Researcher: What surface does this nanobody cover on its target, a LuxR-family regulatory protein (possibly just one domain) from an unclassified Paenibacillus?

Target: MLPLISDSLGLTERENEVISGILRGFSNKEMAQALFASPYTVQDHLKSIFLKTGLNSRRELIWQLHIKYSLNS

Starting nanobody: QVQLVETGGGLVQAGGSLRLSCATSGFDLSDYVSGWYRQAPGKERELVASIRSGYPPLYADSVKGRFTISRDNAKNTISLEMNSLKPDDTAVYYCNIREIFGSLDENWGQGTQVTVSS

Computed backbone of the complex, before any changes:
């Protein structure tokens, strides 16, 4: 669904899966279940996503992704 | 079209400190993310710290509490204060500036070598 971010920022496959879950409205617990991972693992992916994007919250991440990709549709 | 020059590297003993500096040119940058990366031999380049104007800095877990990134817009410099250095911190360190969601494939400097002896 959002394959182009991984190419520009060096995001891993798991980090892209977490971003997709965030855009679908999944909680960390729901993402952990869907990915067969612990909630701690999902939090570690979120920390890495924030470090790589320079964004400081889930809300900001959703907003910036919405701006970047929704305006192109 | 950013010119990036990293300085401040060197050889230090474990437990020591270094302060890296990155001179930037051609940028004025509320919409940009500044970062310090490192690359050890045979490994991929990894982001260790990032900073955005108006927001708290972010750190990789491996350096959190030991490294401090800062930005001085008046001097157009980005700094990395490194304390409690470990041999595993040995790498070439690079600074980079990019737009939010910008590509990592652009505007790398020569880097500065940090070597931490045991």
């Amino acid at each position: 669904m959002l394959p182009l971010i991984s190419d520009s920022l060096g995001l891993t496959e798991r980090e892209n899966e977490v971003i997709s879950g965030i855009l679908r409205g999944f909680s960390n617990k729901e993402m952990a279940q869907a990915l067969f991972a612990s909630p701690y693992t999902v939090q570690d992916h979120l920390k890495s996503i924030f470090l790589k994007t320079g964004l400081n919250s889930r809300r900001e991440l959703i907003w910036q992704l919405h701006i970047k990709y929704s305006l192109n549709s | 079209q950013v010119q990036l020059v990293e300085t401040g590297g060197g050889l230090v003993q474990a437990g020591g400190s270094l302060r890296l500096s990155c001179a930037t040119s051609g940028f004025d940058l509320s919409d940009y993310v500044s970062g310090w990366y490192r690359q050890a031999p045979g490994k991929e380049r990894e982001l260790v710290a990032s900073i955005r104007s108006g927001y708290p800095p972010l750190y990789a877990d491996s350096v959190k509490g030991r490294f401090t990134i800062s930005r001085d817009n008046a001097k157009n410099t980005i700094s990395l204060e490194m304390n409690s250095l470990k041999p595993d911190d040995t790498a070439v360190y690079y600074c980079n500036i990019r737009e939010i969601f910008g590509s990592l494939d652009e505007n790398w400097g020569q880097g500065t070598q940090v070597t931490v002896s045991s």

Modeller: It covers a largely helical patch. Numbering sequentially along each chain, the binder's CDR2 lies along target Phe50 to Asn56, where a helix ends in a loop. In CDR3, Phe101 rests among target Leu9, Thr53, Leu55, Gln64, Leu65 and Lys68. All the structures and binding effects here come from calculation rather than experiment. Each candidate adds binder mutations to the incumbent, the best design so far, and is compared with it.

Researcher: How does p.Leu58Phe/p.Leu104Asn fare?

Modeller: It gives a predicted loss. Leu58 lies against target Phe50, Leu51 and Gly54, while Leu104 touches target Leu9 and shares a backbone hydrogen bond with Ser8. The candidate has no reliable placement. A bulkier ring might fit poorly at 58, but the two effects cannot be separated.

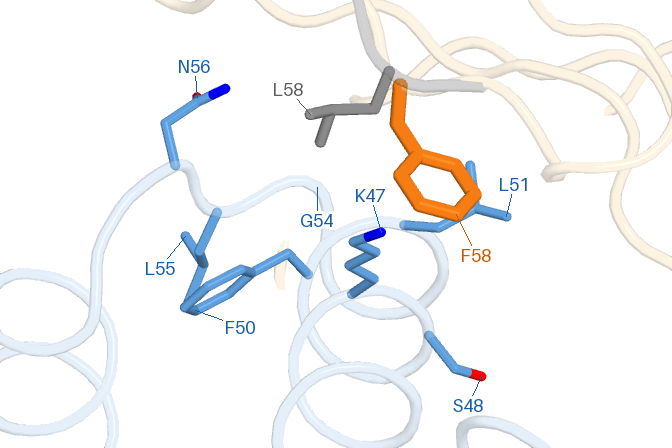
The p.Leu58Phe mutation overlaid on the earlier pose near target Phe50, Leu51 and Gly54, with the old side chain gray, the new one orange and target residues blue. Throughout, dashed lines are the polar contacts of just the one model drawn; the description keeps to bonds found in a majority of the models.

Researcher: And p.Ile100Gln/p.Gly102Asn?

Modeller: That pair is computed to be unfavorable. Ile100 rests on target Leu55, and Gly102 grazes target Ser8 and Leu9. The new binding mode is uncertain. Glutamine may be too long and polar for the leucine contact, or the loop may need glycine's flexibility.

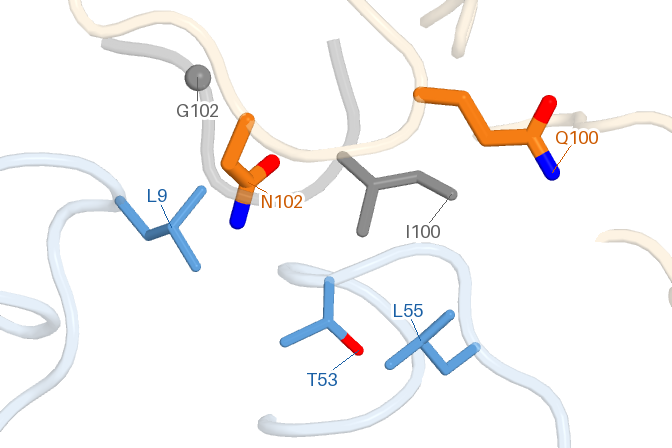
The p.Ile100Gln/p.Gly102Asn pair overlaid on the earlier pose beside target Leu9, Thr53 and Leu55.

Researcher: What about p.Gly102Asp/p.Leu104Ile?

Modeller: It is expected to reduce affinity. Both original residues sit by target Ser8 and Leu9, and no dependable arrangement emerges for their replacements. Aspartate brings charge near a hydrophobic side chain, and isoleucine branches close to a backbone that was hydrogen bonding. Either could interfere.

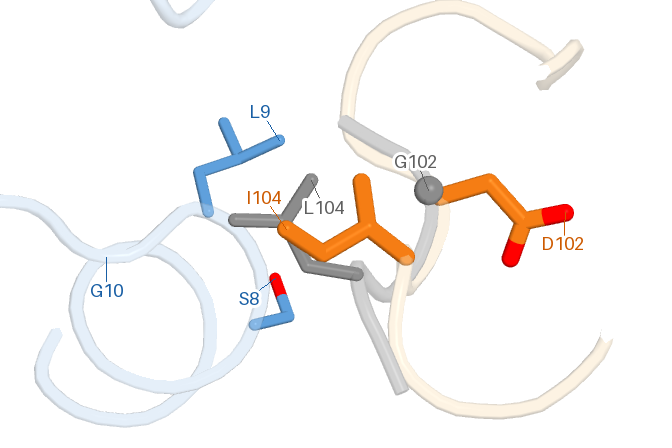
The p.Gly102Asp/p.Leu104Ile pair near target Ser8, Leu9 and Gly10.

Researcher: What does p.Val33Ala/p.Tyr55Trp do?

Modeller: It is predicted to be harmful. Val33 in CDR1 brushes target Thr53 and Gly54, and Tyr55 leans on target Asn56. The candidate cannot be positioned with confidence, so I can only suggest that alanine leaves a gap or that tryptophan is too bulky for this polar edge.

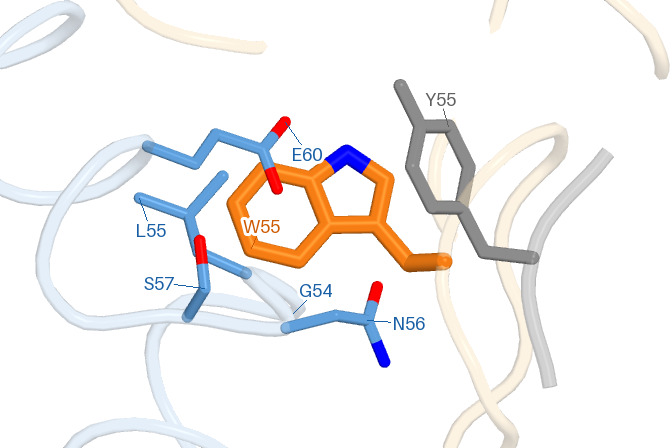
The p.Tyr55Trp mutation overlaid on the earlier pose near target Gly54, Asn56 and Glu60.

Researcher: Suppose we take p.Leu58Phe/p.Tyr59Arg.

Modeller: The change is predicted to be deleterious, and the starting design remains the incumbent. Tyr59 only skims target Leu51, beside the patch that Leu58 covers. The complex is again poorly defined. Both candidates with Phe58 lose ground, which casts suspicion on the ring, although each carries another mutation.

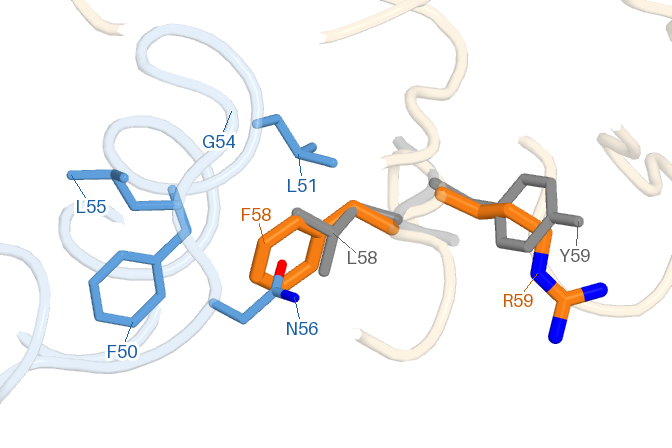
The p.Leu58Phe/p.Tyr59Arg pair near target Phe50, Leu51 and Gly54.

Researcher: How does p.Leu58Asn/p.Ser103Pro compare?

Modeller: It brings a large predicted gain and becomes the incumbent. Asn58 still lies against target Phe50 and Leu51, and adds hydrogen bonds to the backbone of target Phe50 and Leu55. A small amide can satisfy backbone groups exposed where a helix ends, which leucine's side chain cannot. Ser103 only grazed target Ser8, and Pro103 has no lasting contact, though it may stiffen CDR3.

Elsewhere, binder Val33, Ser50 and Arg52 settle against target Thr53, Leu51 and Gly54, respectively. Tyr55 loosens from target Asn56, and Arg98 gives up its contacts with target Leu9 and the Lys52 backbone. The new hydrogen bonds are a plausible explanation, but neither mutation is isolated.

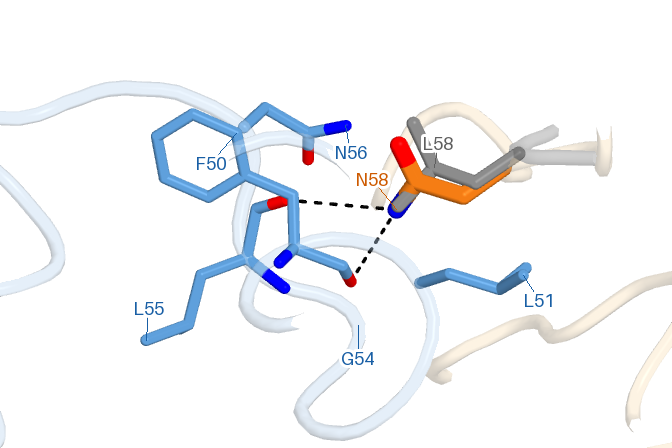
The p.Leu58Asn mutation beside target Phe50, Leu51, Gly54 and Leu55.

Researcher: From there, what about p.Asn58Glu/p.Ile100Pro?

Modeller: The predicted loss is large, with no trustworthy model of the complex. Glutamate is longer than Asn58 and cannot donate hydrogen bonds to the target's backbone carbonyls. Proline replaces the isoleucine resting on target Thr53 and Leu55, and could distort the loop just before Phe101.

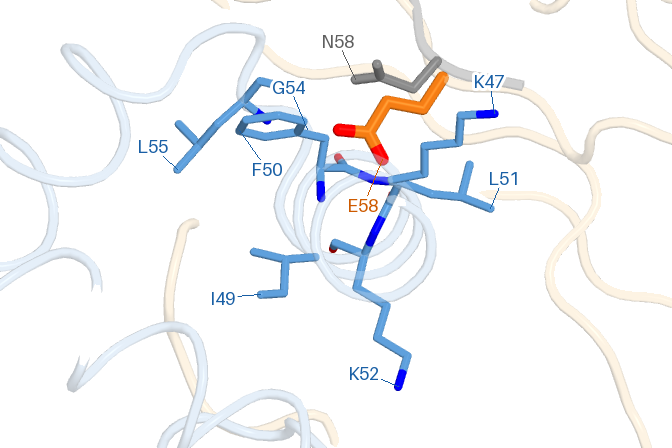
The p.Asn58Glu mutation overlaid on the earlier pose near target Phe50, Leu51 and Leu55.

Researcher: And p.Arg52Leu/p.Arg98Lys?

Modeller: This is computed to be strongly unfavorable. Arg52 hydrogen bonds to the backbone of target Gly54 and forms a salt bridge with target Glu60, while Arg98 bonds to the backbone of target Gly10. Where the candidate would sit is unclear. Leucine can make neither polar interaction, and lysine keeps the charge but lacks arginine's broad array of donors.

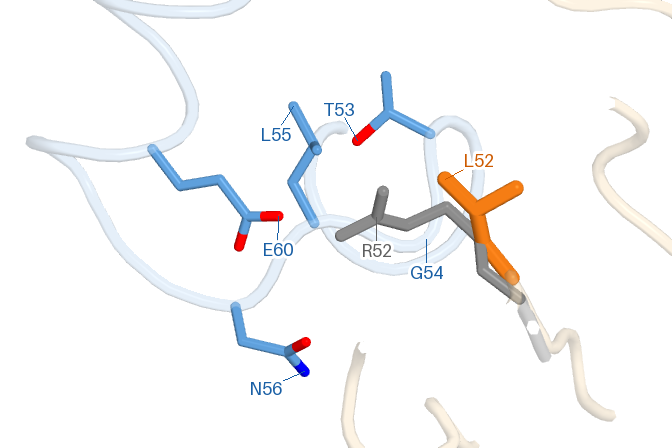
The p.Arg52Leu mutation overlaid on the earlier pose near target Gly54 and Glu60.

Researcher: What happens with p.Tyr55Ala/p.Pro103Ala?

Modeller: The pair is predicted to be neutral, so the incumbent stays. Tyr55 only brushes target Asn56 and Glu60, and alanine similarly brushes target Gly54 and Asn56. Neither residue at 103 holds a contact. Arg98 picks up the backbone of target Leu9 and touches target Lys52, with no net benefit. Both rings appear dispensable here.

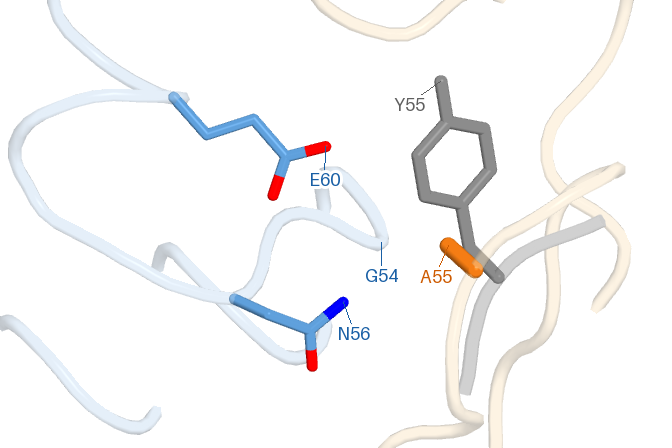
The p.Tyr55Ala mutation near target Gly54, Asn56 and Glu60.

Researcher: How about p.Ile100Arg/p.Phe101Leu?

Modeller: It is expected to reduce affinity sharply, and yields no credible binding mode. In the incumbent, Phe101 nestles among target Leu9, Thr53, Leu61, Gln64, Leu65 and Lys68. Leucine probably fills that pocket less fully, while arginine puts a long, charged side chain where Ile100 meets target Thr53 and Leu55.

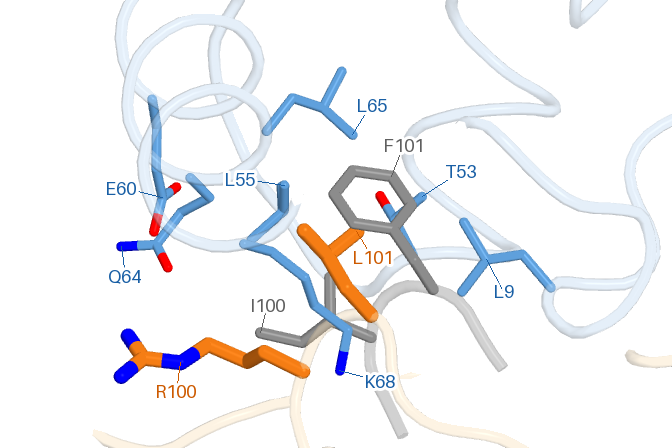
The p.Ile100Arg/p.Phe101Leu pair near target Leu9, Thr53, Leu55 and Leu65.

Researcher: What is the outcome for p.Tyr55Asn/p.Ile100Thr?

Modeller: It is predicted to be beneficial, and this candidate takes over as incumbent. Where tyrosine made only glancing contact, Asn55 hydrogen bonds to target Asn56 and Glu60, as suits an amide that can both donate and accept. Thr100, branched like isoleucine but smaller, keeps the packing on target Thr53 and Leu55.

Arg98 gains backbone hydrogen bonds to target Leu9 and Lys52, though it no longer rests against Gly10. Arg52 loses its bond to the target Gly54 backbone and gains contact with target Leu55. The added polar contacts may explain the gain, but the credit belongs to the pair.

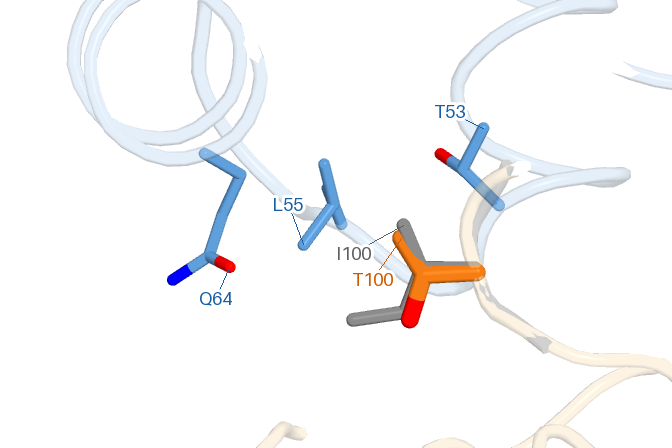
The p.Ile100Thr mutation beside target Thr53, Leu55 and Gln64.

Researcher: With those in place, how does p.Tyr59Asn/p.Phe101Arg do?

Modeller: It is predicted to be very harmful, and its position on the target is unresolved. Tyr59 has just a slight contact with target Leu51, so I suspect position 101 more. Arginine would bring positive charge into a leucine-lined pocket next to target Lys68.

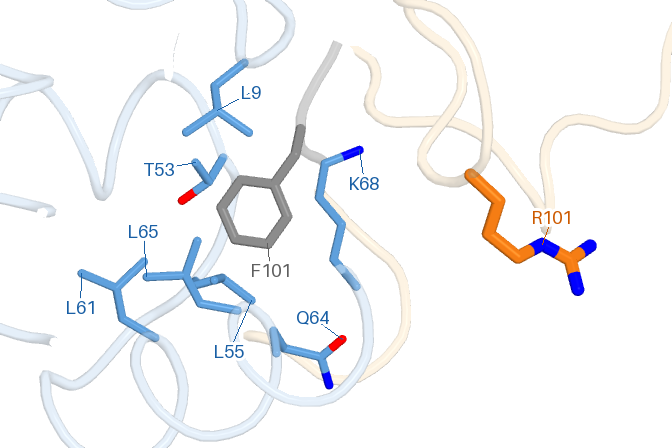
The p.Phe101Arg mutation overlaid on the earlier pose among target Leu9, Leu61, Leu65 and Lys68.

Researcher: And p.Arg52Gly/p.Phe101Ser?

Modeller: A large predicted loss follows. Arg52 now lies along target Gly54 and Leu55 and hydrogen bonds to target Gln64. Glycine removes that side chain, and serine would leave the Phe101 pocket mostly empty. No convincing complex is predicted, perhaps because two anchors go at once.

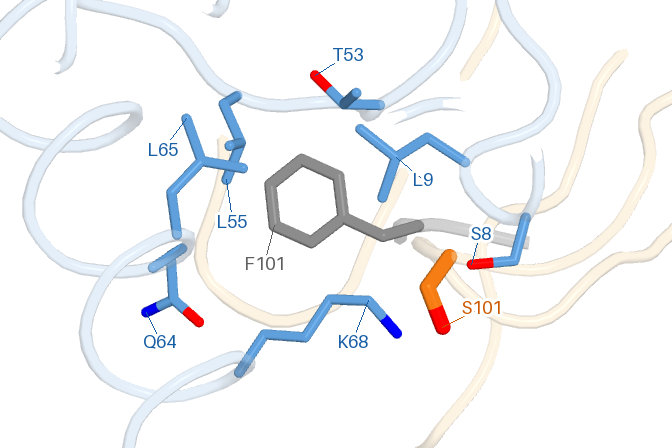
The p.Phe101Ser mutation overlaid on the earlier pose near target Leu9, Gln64, Leu65 and Lys68.

Researcher: What of p.Phe101Ile/p.Gly102Arg?

Modeller: That is computed to be highly unfavorable, with no well-defined placement. Isoleucine is hydrophobic but lacks phenylalanine's reach and flat face. Gly102 shares a backbone hydrogen bond with target Leu9, and a large side chain could obstruct that close approach.

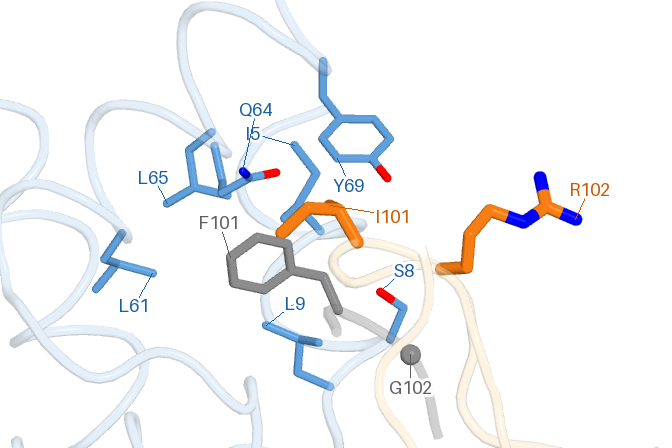
The p.Phe101Ile/p.Gly102Arg pair near target Ser8, Leu9, Leu61 and Leu65.

Researcher: How does p.Phe101Val/p.Gly102Pro come out?

Modeller: It is predicted to be severely deleterious, and the binding geometry is uncertain. Valine offers the pocket still less bulk. Proline restricts the backbone and has no amide hydrogen, which could disrupt the pairing of position 102 with target Leu9.

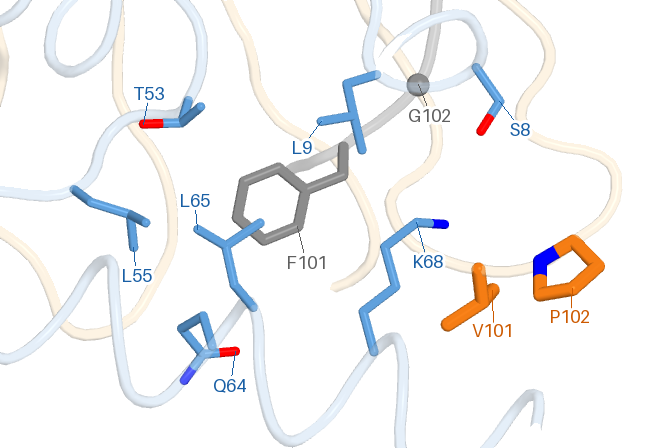
The p.Phe101Val/p.Gly102Pro pair overlaid on the earlier pose near target Ser8, Leu9 and Leu65.

Researcher: What about p.Asp28Thr/p.Leu104Pro?

Modeller: The pair is expected to enhance affinity and is carried forward as the incumbent. Leu104 has by now lost its starting contacts, and neither position engages the target consistently before or after mutation. The only addition is binder Pro103 resting on target Gly10. Consecutive prolines might hold CDR3 in a useful shape, but the contacts do not really explain the gain.

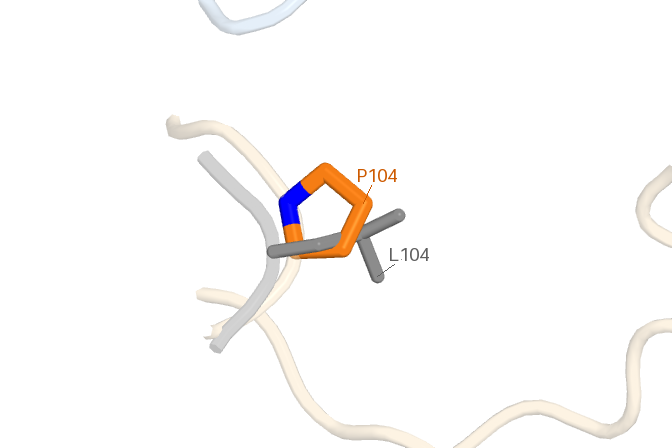
The p.Leu104Pro mutation, with no target residue close enough to be drawn.

Researcher: And p.Pro57Ala/p.Glu99Arg?

Modeller: It is expected to reduce affinity substantially. Proline and alanine at 57 both just graze target Asn56. Glu99 has no persistent contact, whereas the Arg99 backbone hydrogen bonds to target Ser6. Binder Asp31 also gains a salt bridge with target Lys68, Arg52 a bond to the target Thr53 backbone, and Asn58 packing on target Phe50.

However, Arg52 loses its bond to target Gln64, and Arg98 loses those to the backbone of target Leu9 and Gly10. The charge reversal or a looser CDR2 may shift the loops, and the new contacts apparently do not compensate.

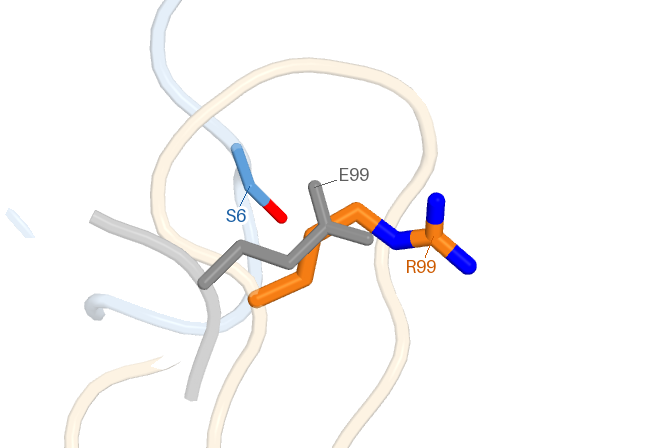
The p.Glu99Arg mutation near target Ser6.

Researcher: What does p.Asp105Ser/p.Glu106Asp change?

Modeller: It is predicted to be harmless but no improvement, so the incumbent stands. Neither position makes lasting contact with the target in either design, which may be why removing one charge and shortening another side chain matter so little.

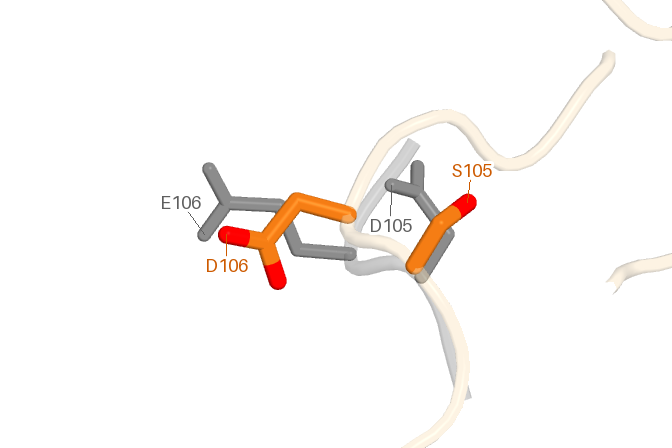
The p.Asp105Ser/p.Glu106Asp pair, with no target residue close enough to be drawn.

Researcher: Which design is best overall?

Modeller: The one carrying p.Asp28Thr/p.Tyr55Asn/p.Leu58Asn/p.Ile100Thr/p.Ser103Pro/p.Leu104Pro. It shows a large predicted gain over the start, and its interface is modelled with confidence.

Final nanobody: QVQLVETGGGLVQAGGSLRLSCATSGFTLSDYVSGWYRQAPGKERELVASIRSGNPPNYADSVKGRFTISRDNAKNTISLEMNSLKPDDTAVYYCNIRETFGPPDENWGQGTQVTVSS

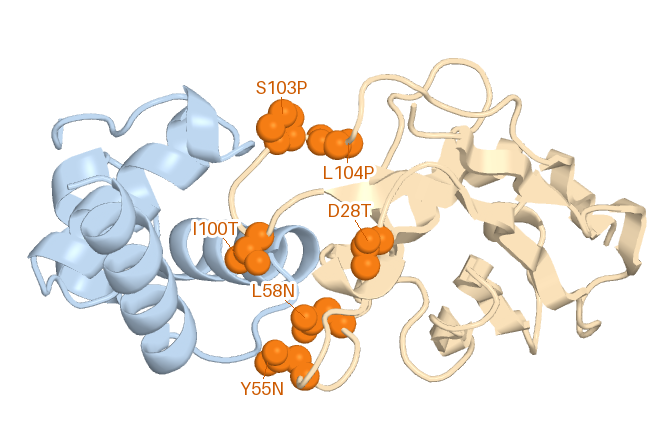
The whole final complex, with the target pale blue, the binder pale orange and side chains that differ from the start as orange spheres.

Researcher: So what does this target want from a binder?

Modeller: The predictions favor an aromatic anchor surrounded by well-placed hydrogen bonds, many of them to the target's backbone. Phe101 fills the pocket around target Leu9, Leu61 and Leu65. Beside it, compact Thr100 covers target Thr53 and Leu55, and Gly102 pairs with the target Leu9 backbone.

In CDR2, they favor small amides: Asn58 for the backbone of target Phe50 and Leu55, and Asn55 for target Asn56 and Glu60. Arginine suits 52, reaching target Gln64, and 98, reaching the backbone of target Leu9, Gly10 and Lys52. In the framework, hydrophobic Leu47 rests on target Leu51 and Lys52, and acidic Asp61 pairs with target Lys47. Proline is accommodated at binder positions 103 and 104.

The predictions disfavor replacing Phe101, Gly102 or either arginine, putting phenylalanine or glutamate at 58, placing long polar side chains or proline at 100, and combining Ala57 with Arg99. Since every mutation comes with a partner, these preferences for individual positions remain inferences.